# Designing a minibinder for an R body protein

The target is an R body protein from Gammaproteobacteria.

Target sequence: MNELTNVGPSTQASLDIIKNASLSGELNKLSGAGKAYQSVSQSTAIAIQDATDNLRNINTMATTAMGVAISQMLATGNVQEFTGIIEAANKMVENGTKNFGEVGSSASDLLEKFPSGGS

Starting 77-residue minibinder: NDEEIIKILEKLVEKIEEEDPEESKVLKILIKQLKQLAEFLEKTGDPEEAKELKKVIKELEKFIFMQIAQINEISNI

The site is mostly helical. Nonpolar target residues, including Met66, Ile70, Leu74 and the loop residue Val79, are accompanied by polar Asn59, Asn90 and Thr97 and acidic Glu87 and Glu94. The binder meets them with its second and third helices.

All structures and binding effects here are predicted by computation, not measured. Each trial modifies the current lead, initially the starting design.

## Trial 1: Gln70 to His

With binder Gln70 changed to His, the design is predicted to bind far more weakly. This third-helix glutamine touches target Leu55 and hydrogen-bonds to Asn59 and Thr97, whereas histidine engages only Thr97. Binder Gln67 also loses its hydrogen bond to target Asn59, suggesting that the ring unsettles its surroundings.

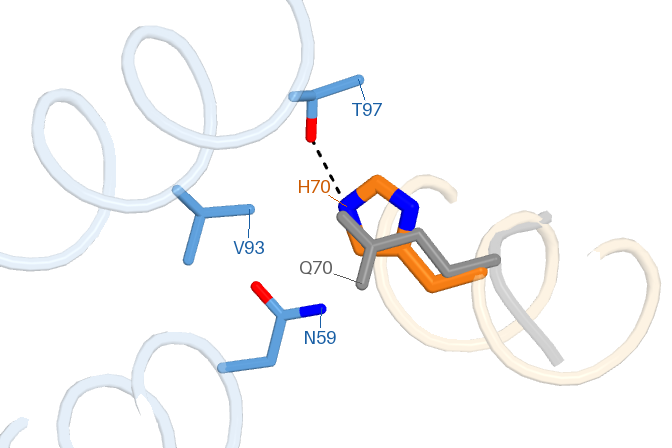
Gln70 to His near target Asn59, Val93 and Thr97, with the old binder overlaid on the new pose (old side chain gray, new orange, target blue). In every panel, a dashed line is a polar contact in that particular model; the discussion ignores those that don't recur across predictions.

## Trial 2: Glu59 to Pro and Leu60 to Pro

Prolines at binder positions 59 and 60 greatly weaken predicted binding. Originally, Glu59 hydrogen-bonds to target Asn90, and Leu60 rests against target Met66 and Ile70. The variant cannot be placed reliably, probably because consecutive prolines, lacking backbone amide hydrogens, disrupt the third helix.

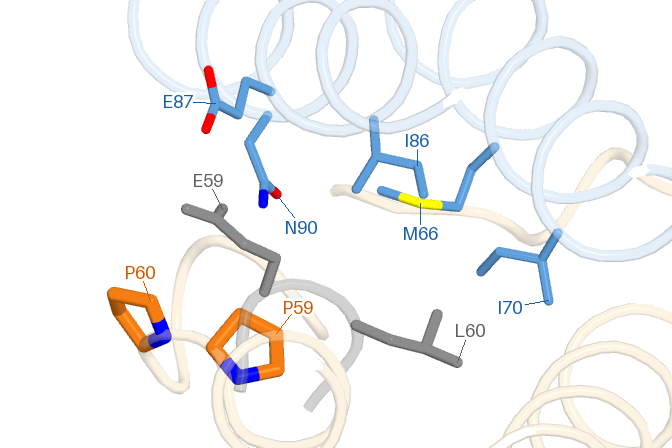
Glu59 to Pro and Leu60 to Pro, overlaid on the earlier pose near target Met66, Ile70 and Asn90.

## Trial 3: Gln33 to Glu and Glu49 to Phe

A binder carrying Glu33 and Phe49 is predicted to bind much more weakly. In the current lead, second-helix Gln33 hydrogen-bonds to the backbone of target Gly67, and third-helix Glu49 touches target Val79. A charged glutamate cannot donate that hydrogen bond, but the variant has no dependable pose and neither substitution is tested alone.

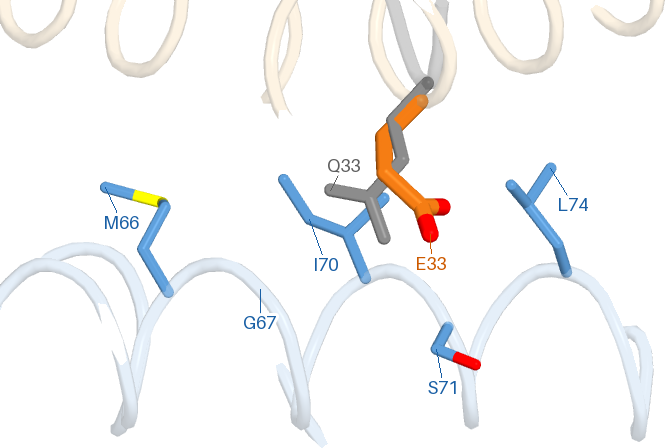
Gln33 to Glu, overlaid on the earlier pose near target Gly67 and Ile70.

## Trial 4: Glu52 to Phe

Predicted binding falls sharply when binder Glu52 becomes Phe. The third-helix glutamate only grazes target Val79, Gln80 and Thr83, while the ring settles against Val79 and Gln80. These apparently improved contacts do not explain the loss.

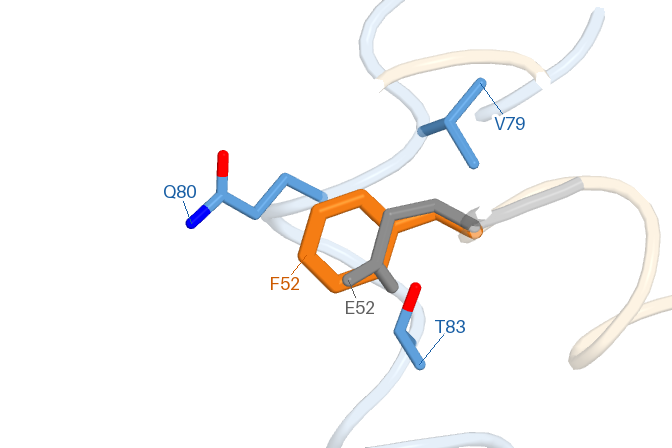
Glu52 to Phe near target Val79, Gln80 and Thr83, with the old binder overlaid on the new pose.

## Trial 5: Leu30 to Asn

Replacing binder Leu30 with Asn gives far weaker predicted binding. The second-helix leucine merely brushes target Thr63, Met66 and Gly67, yet the variant finds no reliable placement. Leucine may support the binder's own fold in a way that polar asparagine cannot.

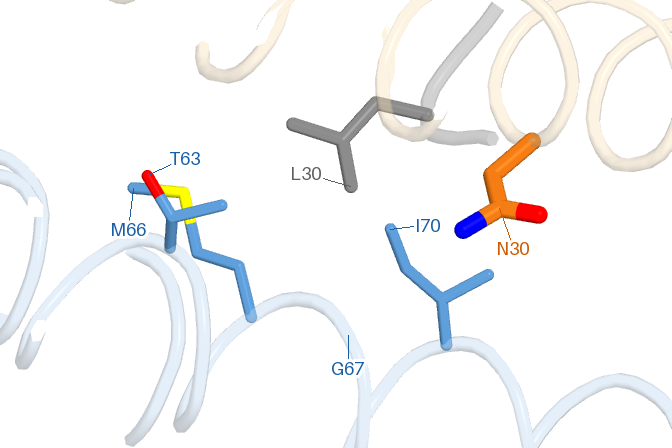
Leu30 to Asn beside target Thr63, Met66, Gly67 and Ile70.

## Trial 6: Glu73 to Leu and Ile74 to Phe

With Leu73 and Phe74, the binder is predicted to bind more tightly and becomes the current lead. Both sit late in the third helix. Glu73 has no steady partner, but leucine reaches target Phe100. Ile74 touches only target Thr52, while phenylalanine also covers Leu55 and Arg56. Broader nonpolar packing plausibly helps, though the credit belongs to the pair.

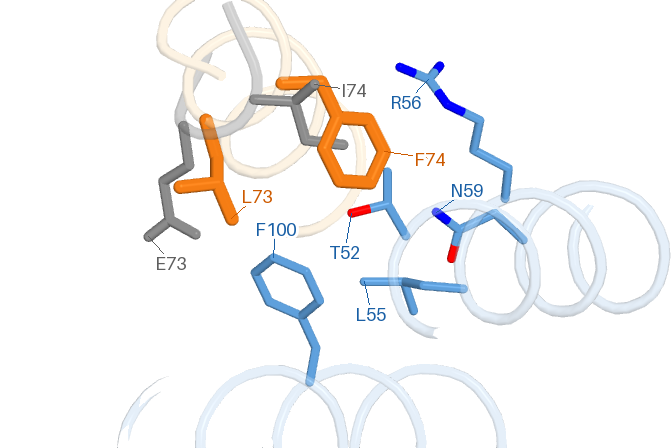
Glu73 to Leu and Ile74 to Phe with target Thr52, Leu55, Arg56 and Phe100.

## Trial 7: Phe63 to Ala

Trimming binder Phe63 to Ala causes a large drop in predicted affinity. From the third helix, the ring spans target Ala62, Thr63, Met66, Asn90 and Val93. Alanine reaches only Met66 of these, which suggests that the ring is a central anchor.

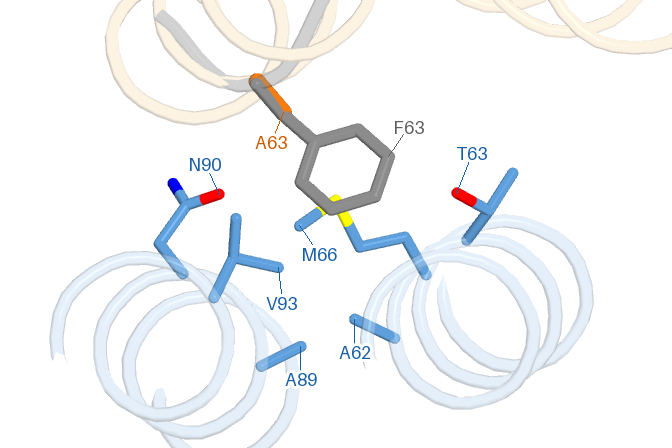
Phe63 to Ala among target Ala62, Thr63, Met66, Asn90 and Val93.

## Trial 8: Leu60 to Glu and Phe74 to Tyr

The binder with Glu60 and Tyr74 is predicted to bind more weakly. Position 60 keeps target Ile70 but loses Met66, and position 74 trades packing against target Leu55 for a hydrogen bond to Asn59. Placing a charge against a nonpolar patch is a likely cost, although either substitution could be responsible.

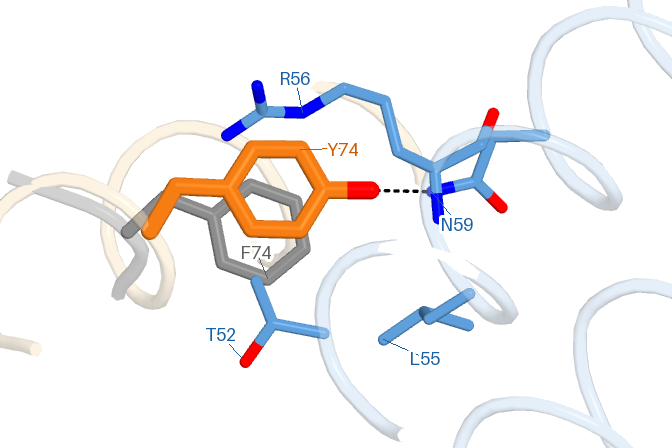
Phe74 to Tyr beside target Thr52, Leu55, Arg56 and Asn59.

## Trial 9: Glu59 to Leu

Changing binder Glu59 to Leu leaves predicted binding about the same, so glutamate stays. Leucine removes a like-charge pairing with target Glu87 and replaces the side-chain hydrogen bond to Asn90 with packing, while the backbone hydrogen bond persists. Gains and losses may cancel.

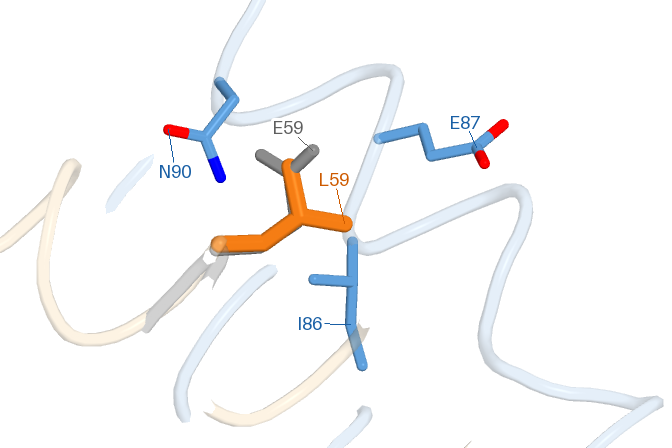
Glu59 to Leu near target Ile86, Glu87 and Asn90.

## Trial 10: Leu73 to His

Histidine in place of binder Leu73 makes predicted binding much weaker. The contact with target Phe100 disappears, and binder Gln70 loses its packing against target Leu55. This isolated substitution supports a role for a hydrophobic side chain at position 73.

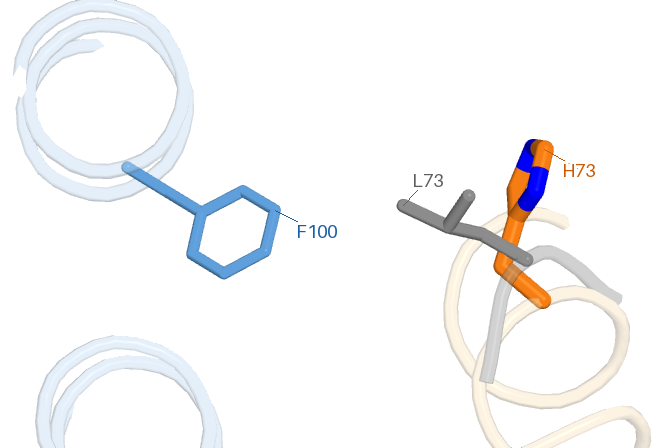
Leu73 to His beside target Phe100.

## Trial 11: Gln70 to Leu

When binder Gln70 becomes Leu, the design is predicted to bind more tightly and takes over as the current lead. Leucine gives up the hydrogen bonds to target Asn59 and Thr97, only skimming those residues, Leu55 and Val93. The contacts do not explain the gain. Leucine may favor the helix, or cost less to remove from water than glutamine or histidine.

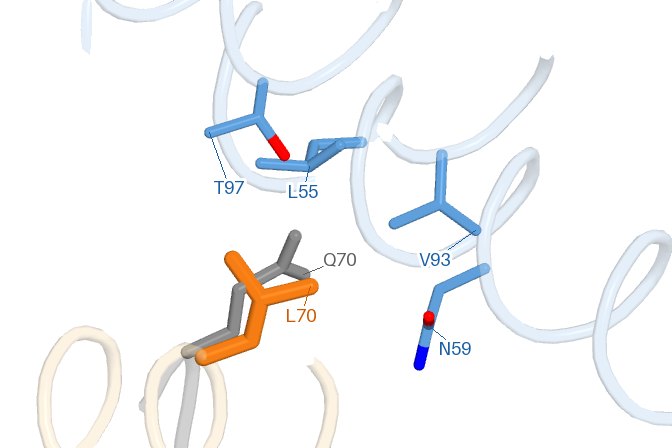
Gln70 to Leu among target Leu55, Asn59, Val93 and Thr97.

## Trial 12: Leu60 to Phe

Enlarging binder Leu60 to Phe makes little difference to predicted binding and is not carried forward. Both side chains lie against target Met66 and Ile70. The patch appears to accept either hydrophobe, although binder Leu53, Lys55 and Glu59 lose some packing.

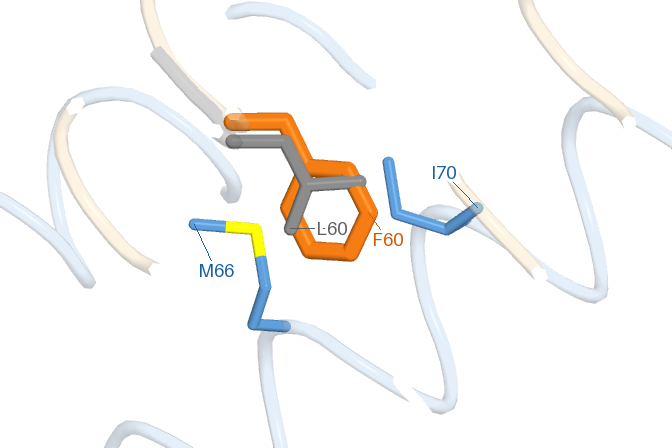
Leu60 to Phe against target Met66 and Ile70.

## Trial 13: Leu53 to Lys

With Lys replacing third-helix Leu53, the binder is predicted to bind more weakly. Lysine still touches target Val79, but binder Phe40 and Glu49 no longer do. The charge may disturb the packing around this loop.

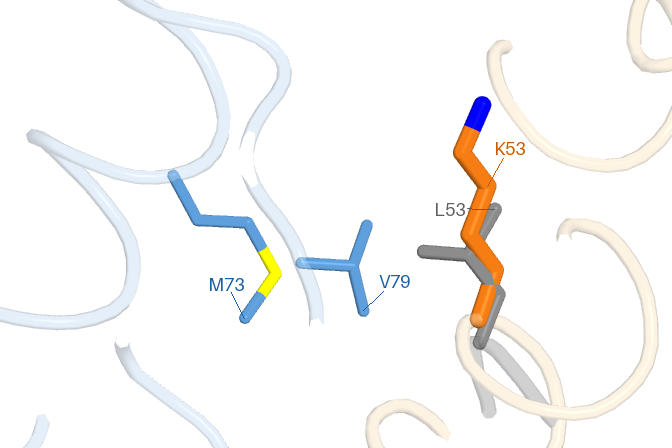
Leu53 to Lys near target Met73 and Val79.

## Trial 14: Leu37 to Phe and Lys55 to His

Introducing Phe37 and His55 into the binder lowers predicted affinity. On the second helix, position 37 adds target Met73 to its contacts with Ile70 and Leu74, but binder Gln33 loses its hydrogen bond and Phe40 its hold on the target loop. On the third, histidine replaces the salt bridge to target Glu87 with a hydrogen bond. Crowding, lost charge pairing or both may contribute.

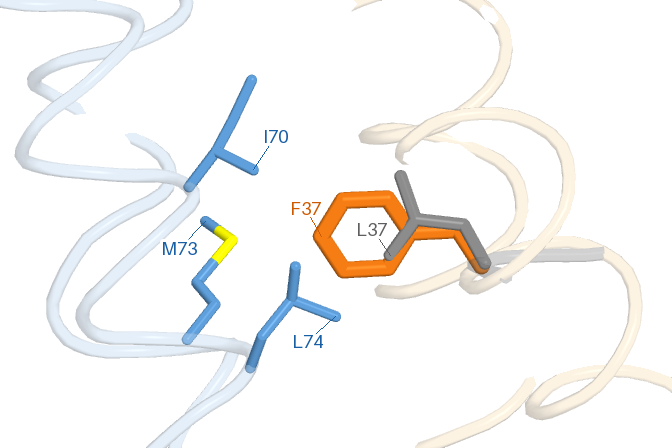
Leu37 to Phe near target Ile70, Met73 and Leu74, with the old binder overlaid on the new pose.

## Trial 15: Gly45 to Lys and Glu49 to Arg

The binder with Lys45 and Arg49 is predicted to bind about as tightly, and the current lead stands. Loop position 45 has no steady target contact before or after. Position 49 touches target Val79 with either charge, as might be expected of an uncharged partner.

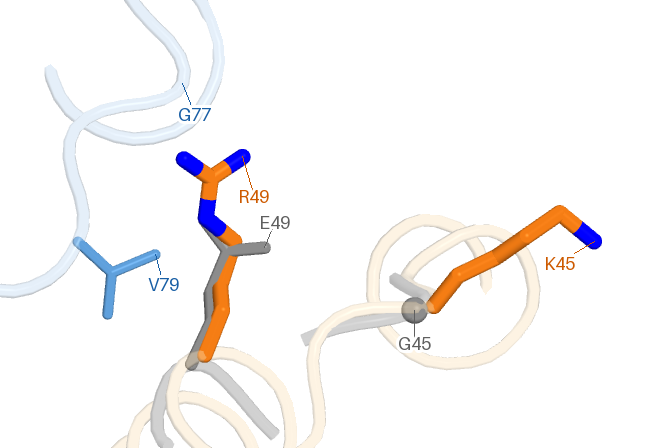
Gly45 to Lys and Glu49 to Arg with target Gly77 and Val79.

## Trial 16: Glu59 to Gln

Predicted binding is essentially unchanged when binder Glu59 becomes Gln, so the substitution is not kept. Like leucine, glutamine removes the negative charge beside target Glu87 and retains only the backbone hydrogen bond to Asn90. Relieving that repulsion seems to bring no net benefit.

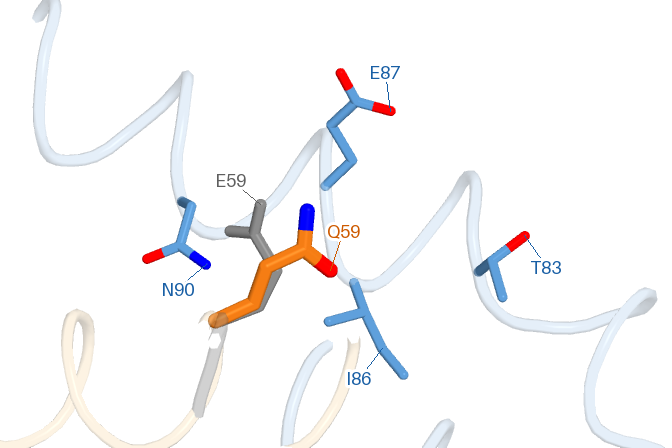
Glu59 to Gln near target Ile86, Glu87 and Asn90.

## Trial 17: Leu70 to Phe and Ile77 to Lys

Carrying Phe70 and Lys77, the binder is predicted to bind far more weakly. The new ring takes over target Leu55 and Arg56 from binder Phe74, which now touches target Phe100. At the binder's terminus, lysine loses isoleucine's contact with that same Phe100. Competition between the rings and lost terminal packing are both plausible causes.

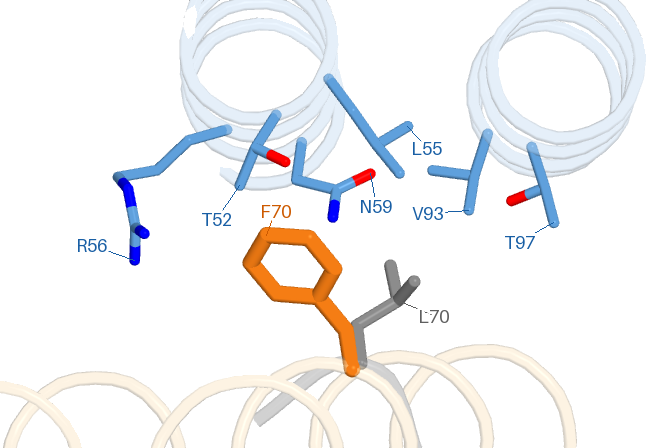
Leu70 to Phe among target Leu55, Arg56, Asn59 and Thr97.

## The design with Gln70 to Leu, Glu73 to Leu and Ile74 to Phe

The best design comes from trial 11. It has a confidently modelled interface and is predicted to bind more tightly than the start.

Final sequence: NDEEIIKILEKLVEKIEEEDPEESKVLKILIKQLKQLAEFLEKTGDPEEAKELKKVIKELEKFIFMQIALINLFSNI

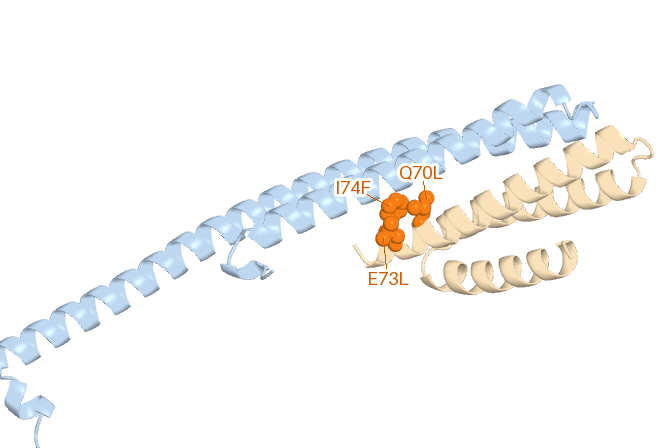
The final complex, with the target pale blue, the binder pale orange and substituted binder side chains 70, 73 and 74 as orange spheres.

## What this target wants

The predictions favor a large hydrophobic anchor, Phe63, on the binder's third helix, with Leu or Phe at position 60 facing target Met66 and Ile70. Further along the binder, they favor Leu70, Leu73 against target Phe100 and, in combination with Leu73, Phe74 against target Thr52, Leu55 and Arg56.

Binder Leu30, Glu52 and Leu53 are best retained. Paired substitutions suggest, less firmly, keeping the hydrogen-bond donor Gln33, the positive Lys55, and aliphatic Leu37 and Ile77. Positions 45, 49 and 59 tolerate changes of charge.

The predictions discourage prolines within the third helix, rings at binder positions 52 and 70, and polar replacements for the binder's packed hydrophobic residues.